# A minibinder on the sheet of a DUF3617 protein

The surface that this binder covers is a stretch of β-sheet on a DUF3617 family protein from Alphaproteobacteria. Glycines leave shallow hollows among its aromatic side chains, and arginines and an aspartate add charge. The binder is a helical protein of 86 residues.

Target sequence: MFGQLRPGTWGIRERGEDRARRVCLRSERDLVQLRHRGQSCRRIVIEDNASAATIQYSCGGSGYGRTSIRRESPDLVQLRTDGFDGGAPFSFEAEGRRVGDCR

Starting binder: MKLPKAELRKLMKEYYDNELAPFYEEQGYDVNPSSYELFLSYLESDENFKELIKMFQNMLKYVIKRIKDEEKRAKLEEMLEVLKAQ

Folding the sequences together gives this model.
Amino acid sequence: MFGQLRPGTWGIRERGEDRARRVCLRSERDLVQLRHRGQSCRRIVIEDNASAATIQYSCGGSGYGRTSIRRESPDLVQLRTDGFDGGAPFSFEAEGRRVGDCR
Amino acid sequence: MKLPKAELRKLMKEYYDNELAPFYEEQGYDVNPSSYELFLSYLESDENFKELIKMFQNMLKYVIKRIKDEEKRAKLEEMLEVLKAQ
């Protein structure tokens, strides 16, 4: 699935929000670990095919999560992520859309 | 006091179901089936058990700092001490 996504800057908009957060997509971690960005976490692939992936990740005491991503095109994904960040739960859906190059 | 893993798993599940999840729901967090399934998968895994203990300690600390009921807080503090001894 991740090899089917165009690299570059992606806008990630959480459901219910008007503004998208920008993320430079360099590896799958950049979309999988939205609440644990920049952390080197252990990952387990639950599912990964041409159009969808489900990744479980663990960042030790900083928390853990599970992210499901469905690819609609090389430039468009729908995702859901659930888990715990530091001791509080998080659960949200978001749309990711490629908006340009990283710079 | 150290506990057998099976007993410790049972205690963590009981505390999660009866104390942590209700608190999170009261605070307006969405404790949906996926988050619960993920917790259960870690609870049953030998590979992830050590990480689960650390994560559960942080969950307890989070709730302890915010819960108003003194009797419930003392109960959670006792569980936190049990986990620290593991």

All structures and effects on binding described here are computed, and none is measured. Each mutant is compared with the parent sequence, the best design up to that point.

## 1. S35L and N48F

Binder Ser35, in helix 2, grazes target Asp82, Gly83 and Phe90, while binder Asn48, in helix 3, hydrogen-bonds to target Arg42. Together the edits are predicted to boost binding greatly, and the mutant becomes the parent sequence. Leu35 rests on target Asp82, Gly83 and Phe84, and Phe48 covers target Arg42, Ile44 and Ser58. Both probably bury more surface, though their shares cannot be separated.

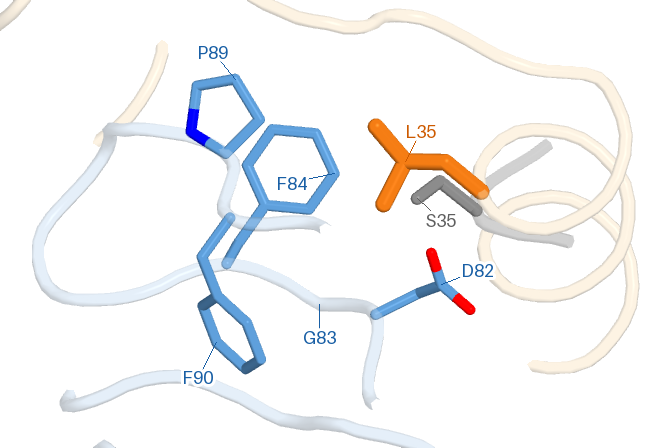
S35L beside target Asp82, Gly83 and Phe84, with the old side chain gray, the new one orange and target residues blue. Each close-up shows one of several predicted models, with close polar atoms joined by dashes; only those that persist from model to model count as bonds in the text.

## 2. E51R

Binder Glu51, in helix 3, forms a salt bridge with target Arg42, hydrogen-bonds to Ser58 and touches Gly60. Reversing its charge is predicted to be neutral, and the parent sequence stays. Arg51 lies against target Arg42 and Gly60 despite the neighboring positive charge, suggesting that the bridge contributes little.

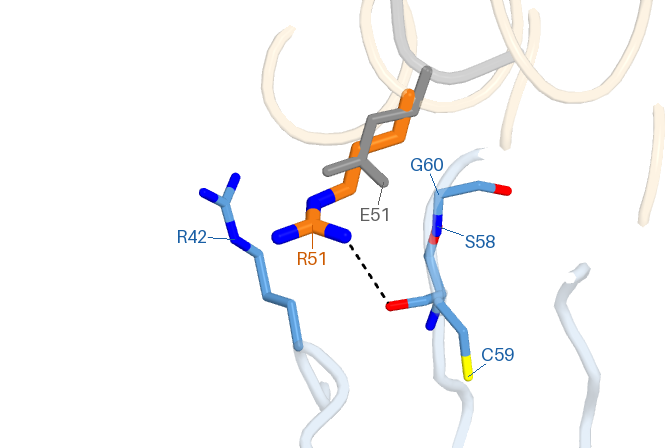
E51R with target Arg42, Ser58 and Gly60.

## 3. Y16F and E51Y

Binder Tyr16, in helix 1, touches target Phe84, and Glu51 pairs with target Arg42. The mutant is inferior by the score and is dropped. Phe16 keeps its contact, while Tyr51 leans on target Arg42 and Ser58 without the polar bonds. Either the missing hydroxyl at 16 or the ring at 51 could be responsible.

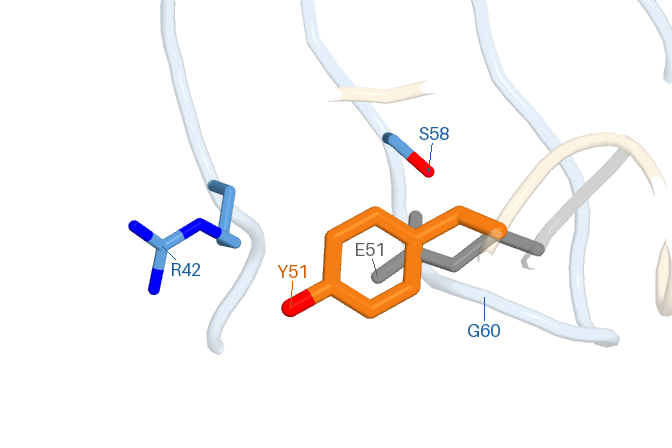
E51Y with target Arg42, Ser58 and Gly60.

## 4. Y24D and Y29R

Binder Tyr24, in helix 1, lies against target Phe84 and Pro89 and hydrogen-bonds to the Gly87 backbone. Binder Tyr29, in the following loop, covers target Ala88 and Pro89. The pair is expected to hurt severely and is discarded. Both new residues reach only target Pro89. Charged groups are probably poor substitutes for rings on this nonpolar patch.

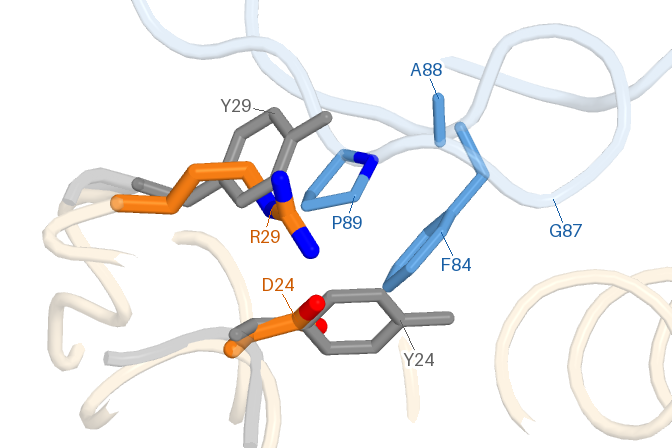
Y24D and Y29R with target Phe84, Gly87, Ala88 and Pro89.

## 5. E51T

Binder Glu51 bonds to target Arg42 and Ser58. With threonine, predicted binding is essentially unchanged, so glutamate remains. Thr51 touches only target Gly60, further evidence that the salt bridge is dispensable.

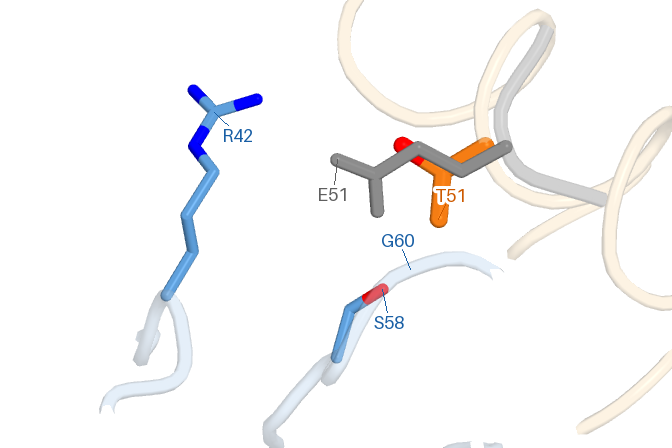
E51T with target Arg42, Ser58 and Gly60.

## 6. L38M

Binder Leu38, in helix 2, sits over target Gln56, Tyr64, Gly65 and Arg66. Methionine is predicted to improve binding and joins the parent sequence. It gives up target Gln56 but keeps the others and reaches Asp82, Gly83 and Phe84. A flexible, unbranched chain may fit better into the hollow over the two glycines.

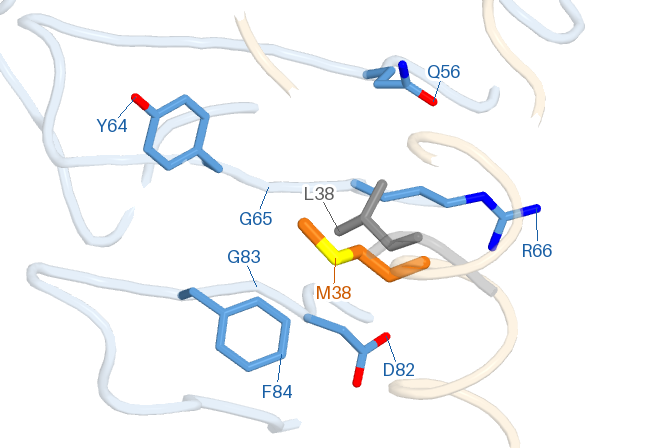
L38M with target Gln56, Tyr64, Gly65, Arg66 and Asp82 to Phe84.

## 7. Y42M

Binder Tyr42, in helix 2, contacts target Gln56 and Tyr64 and hydrogen-bonds to the backbone of Tyr57 and Gly65. The edit is predicted to be deleterious and is not kept. Met42 retains only target Tyr64, so the likely cost is the ring's fit and the hydroxyl's bonds to the sheet.

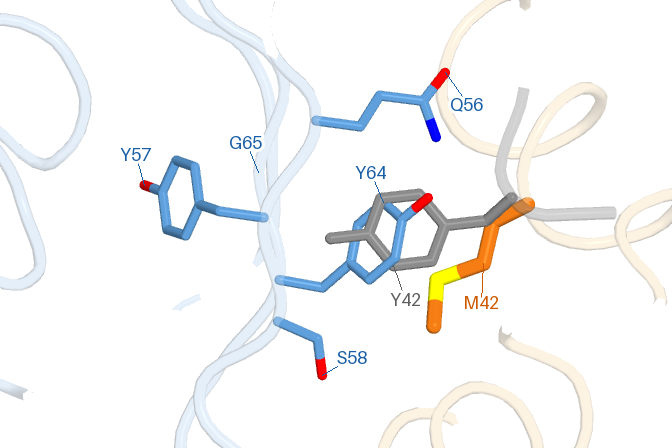
Y42M with target Gln56, Tyr57, Tyr64 and Gly65.

## 8. N32G and V63N

Binder Asn32, in the loop before helix 2, hydrogen-bonds to target Arg80 and Ser91. Binder Val63, in helix 3, has no lasting contact with the target. The mutant is predicted to diminish binding and is set aside. Neither new residue holds a contact. Glycine may loosen the loop, or asparagine may destabilize the helix.

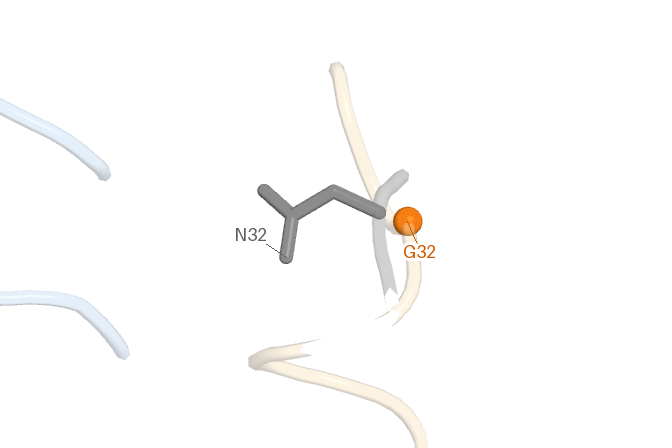
N32G, with the old binder laid onto the new pose and no target residue near enough to draw.

## 9. L35A and K54R

Binder Leu35 covers target Asp82, Gly83 and Phe84, and binder Lys54, in helix 3, rests on target Gly61 and Tyr64. These edits are expected to hurt, leaving the parent sequence in place. Ala35 touches target Phe84 and makes a backbone hydrogen bond to Tyr64, while Arg54 only skims target Gly60 and Gly61. Thinner packing at either site could explain the decline.

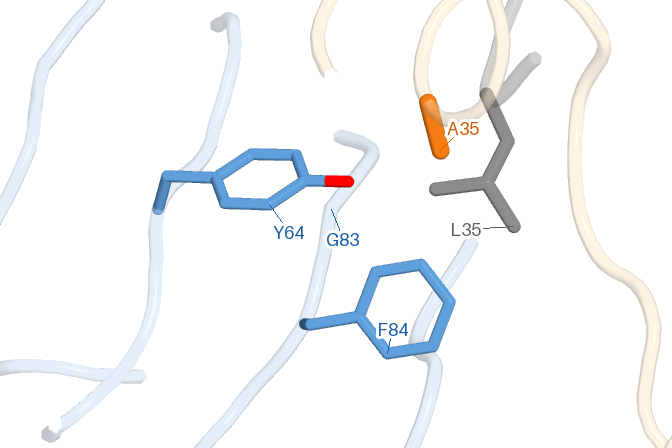
L35A with target Tyr64, Gly83 and Phe84, the old binder laid onto the new pose.

## 10. F48T and N58R

Binder Phe48 spreads across target Arg42, Ile44 and Gln56 to Ser58. Binder Asn58, in helix 3, hydrogen-bonds to the backbone of target Gly61. The mutant is predicted to impair binding and is dropped. Arg58 preserves that bond, but Thr48 hardly reaches target Arg42, and binder Glu47 loses its salt bridge to it. The lost ring is a plausible cause, though not an isolated one.

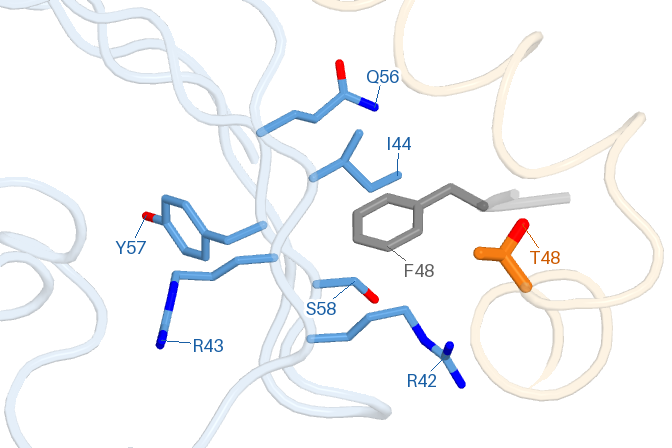
F48T with target Arg42, Ile44, Gln56 and Ser58.

## 11. Y42M and E51D

Binder Tyr42 bonds to the backbone of target Tyr57 and Gly65, and Glu51 pairs with target Arg42. By the score this mutant is inferior, and it is not retained. Asp51 maintains the salt bridge, whereas Met42 again touches only target Tyr64. Y42M is unfavorable alone and may account for the result.

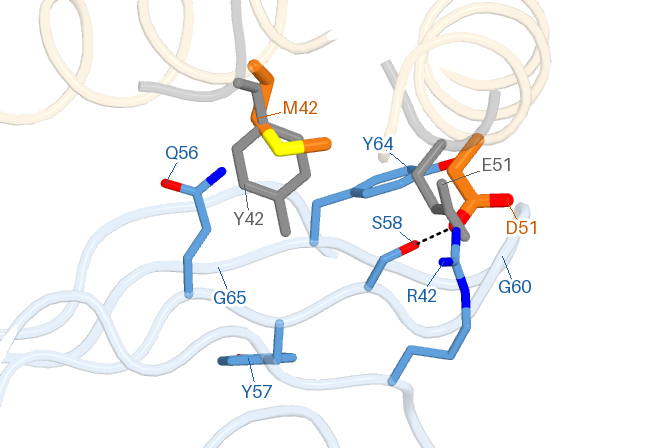
E51D and Y42M with target Arg42, Tyr57, Ser58, Tyr64 and Gly65.

## 12. Y62S

Binder Tyr62, in helix 3, lies over target Gly87 and Ala88. Serine is predicted to diminish binding, so tyrosine stays. Ser62 merely brushes target Gly86 and Gly87, and is probably too short to cover this turn.

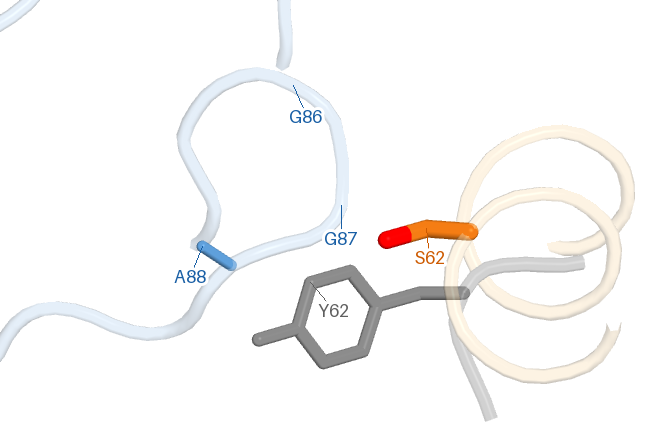
Y62S with target Gly86, Gly87 and Ala88.

## 13. F48H and K54L

Binder Phe48 covers the patch around target Arg42 and Ile44, and Lys54 meets target Gly61 and Tyr64. The combination is predicted to be neutral and is not adopted. His48 contacts only target Arg42, and Leu54 scarcely touches target Gly61. A flat ring at 48 may suffice, or new hydrogen bonds from binder Glu51 to the backbone of target Cys59 and Gly60 may compensate.

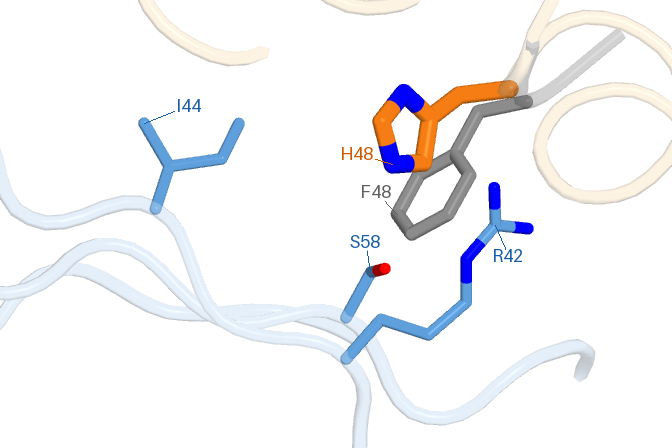
F48H with target Arg42, Ile44 and Ser58, the old binder laid onto the new pose.

## 14. D30Y and Y42F

Binder Asp30, in the loop before helix 2, grazes target Ser91, while Tyr42 bonds to the backbone of target Tyr57 and Gly65. The edits are predicted to impair binding sharply and are discarded. Tyr30 makes equally little contact. Phe42 lies on target Gln56, Ser58 and Tyr64 but cannot form the hydrogen bonds. As with Y42M, this points to the hydroxyl, although D30Y may share the blame.

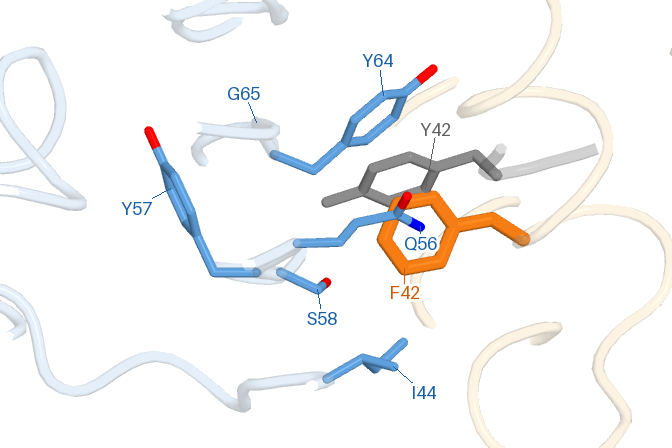
Y42F with target Gln56, Tyr57, Ser58, Tyr64 and Gly65.

## 15. N32P and M55N

Binder Asn32 hydrogen-bonds to target Arg80 and Ser91, and binder Met55, in helix 3, touches target Tyr64 and Phe84. The pair is predicted to be beneficial and enters the parent sequence. Pro32 settles on target Asp82 and Ser91, while Asn55 keeps only target Tyr64. Binder Glu47 and Glu51 gain hydrogen bonds to target Arg42 and Gly60, respectively. Proline may stiffen the loop, but neither edit can be credited alone.

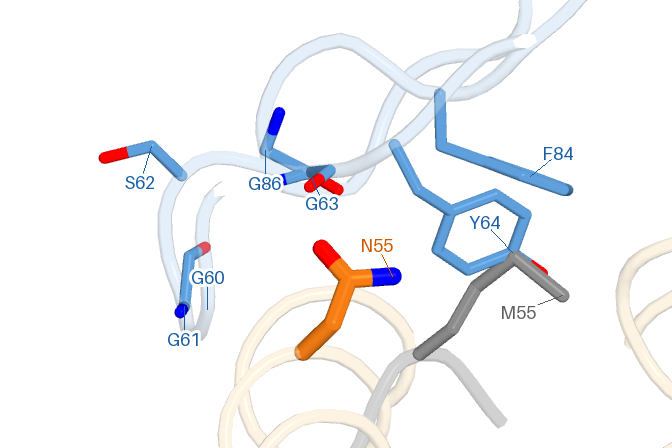
M55N with target Gly61, Gly63, Tyr64 and Phe84.

## 16. P32M

Binder Pro32 rests on target Asp82 and Ser91. Methionine is expected to hurt, and proline is retained. Met32 makes only glancing contact with target Arg80, Asp82 and Ser91, and binder Asp30 slips off target Ser91. This fits the idea that proline holds the loop in place.

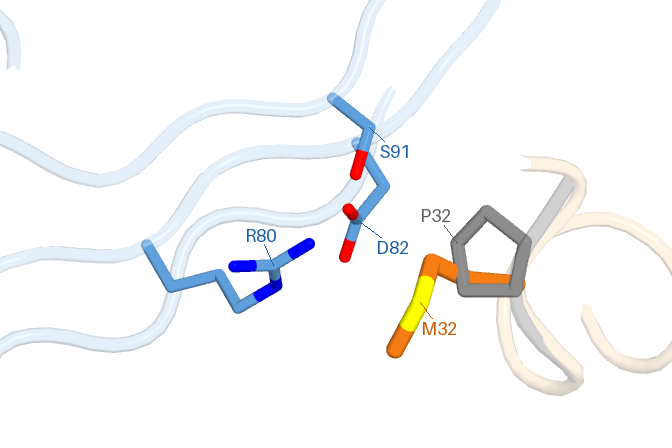
P32M with target Arg80, Asp82 and Ser91.

## 17. Y42M and L52M

Binder Tyr42 now hydrogen-bonds to target Gln56 and the Tyr57 backbone and contacts Ser58 and Tyr64. Binder Leu52, in helix 3, just reaches target Tyr64. The mutant is inferior by the score and is dropped. Both methionines touch target Tyr64, and Met42 also meets Gln56, but this packing apparently cannot replace the tyrosine's hydrogen bonds.

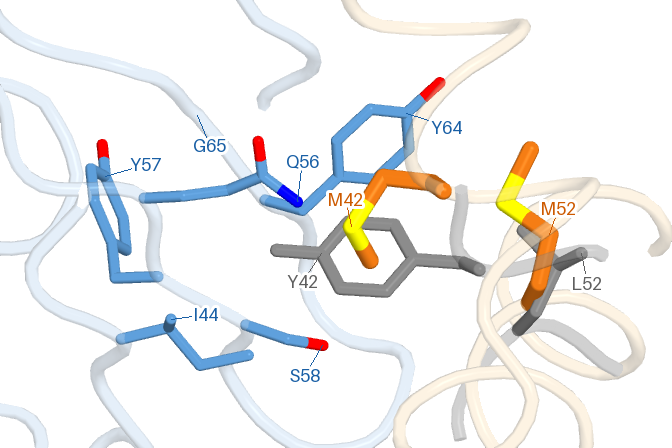
Y42M and L52M with target Gln56, Tyr57, Ser58 and Tyr64.

## What the target wants from a binder

The best design is mutant 15, carrying N32P, S35L, M38 in place of Leu38 (L38M), N48F and M55N. Its interface is modelled with confidence, and it is predicted to bind far better than the starting binder.

Final binder: MKLPKAELRKLMKEYYDNELAPFYEEQGYDVPPSLYEMFLSYLESDEFFKELIKNFQNMLKYVIKRIKDEEKRAKLEEMLEVLKAQ

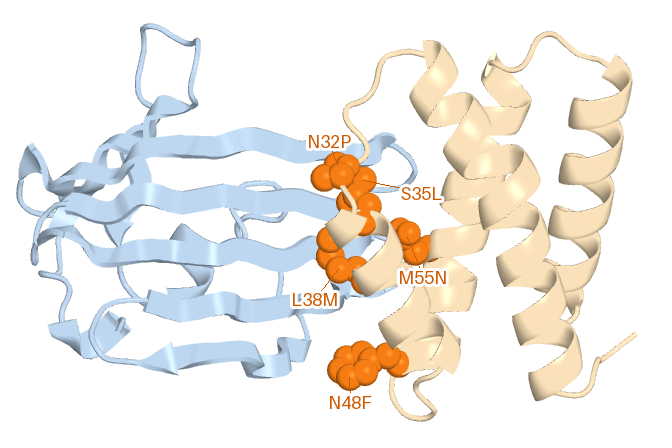
The final complex, with the target pale blue, the binder pale orange and side chains that differ from the start as orange spheres.

The predictions favor nonpolar side chains over the glycine hollows: binder Met38 at target Tyr64 and Gly65, and Leu35 at target Gly83 and Phe84. They favor tyrosine at binder position 42, where it both packs and hydrogen-bonds to the sheet, and at 24, 29 and 62, around target Phe84 to Pro89. A ring appears to suit binder position 48, beside target Arg42, and proline suits the loop at 32. Evidence for positions 24, 29, 35 and 48 comes only from paired edits.

Binder position 51 tolerates arginine or threonine, so its salt bridge seems optional. The predictions argue against replacing Tyr42, putting charges at both 24 and 29, shrinking Tyr62, or exchanging Pro32 for methionine.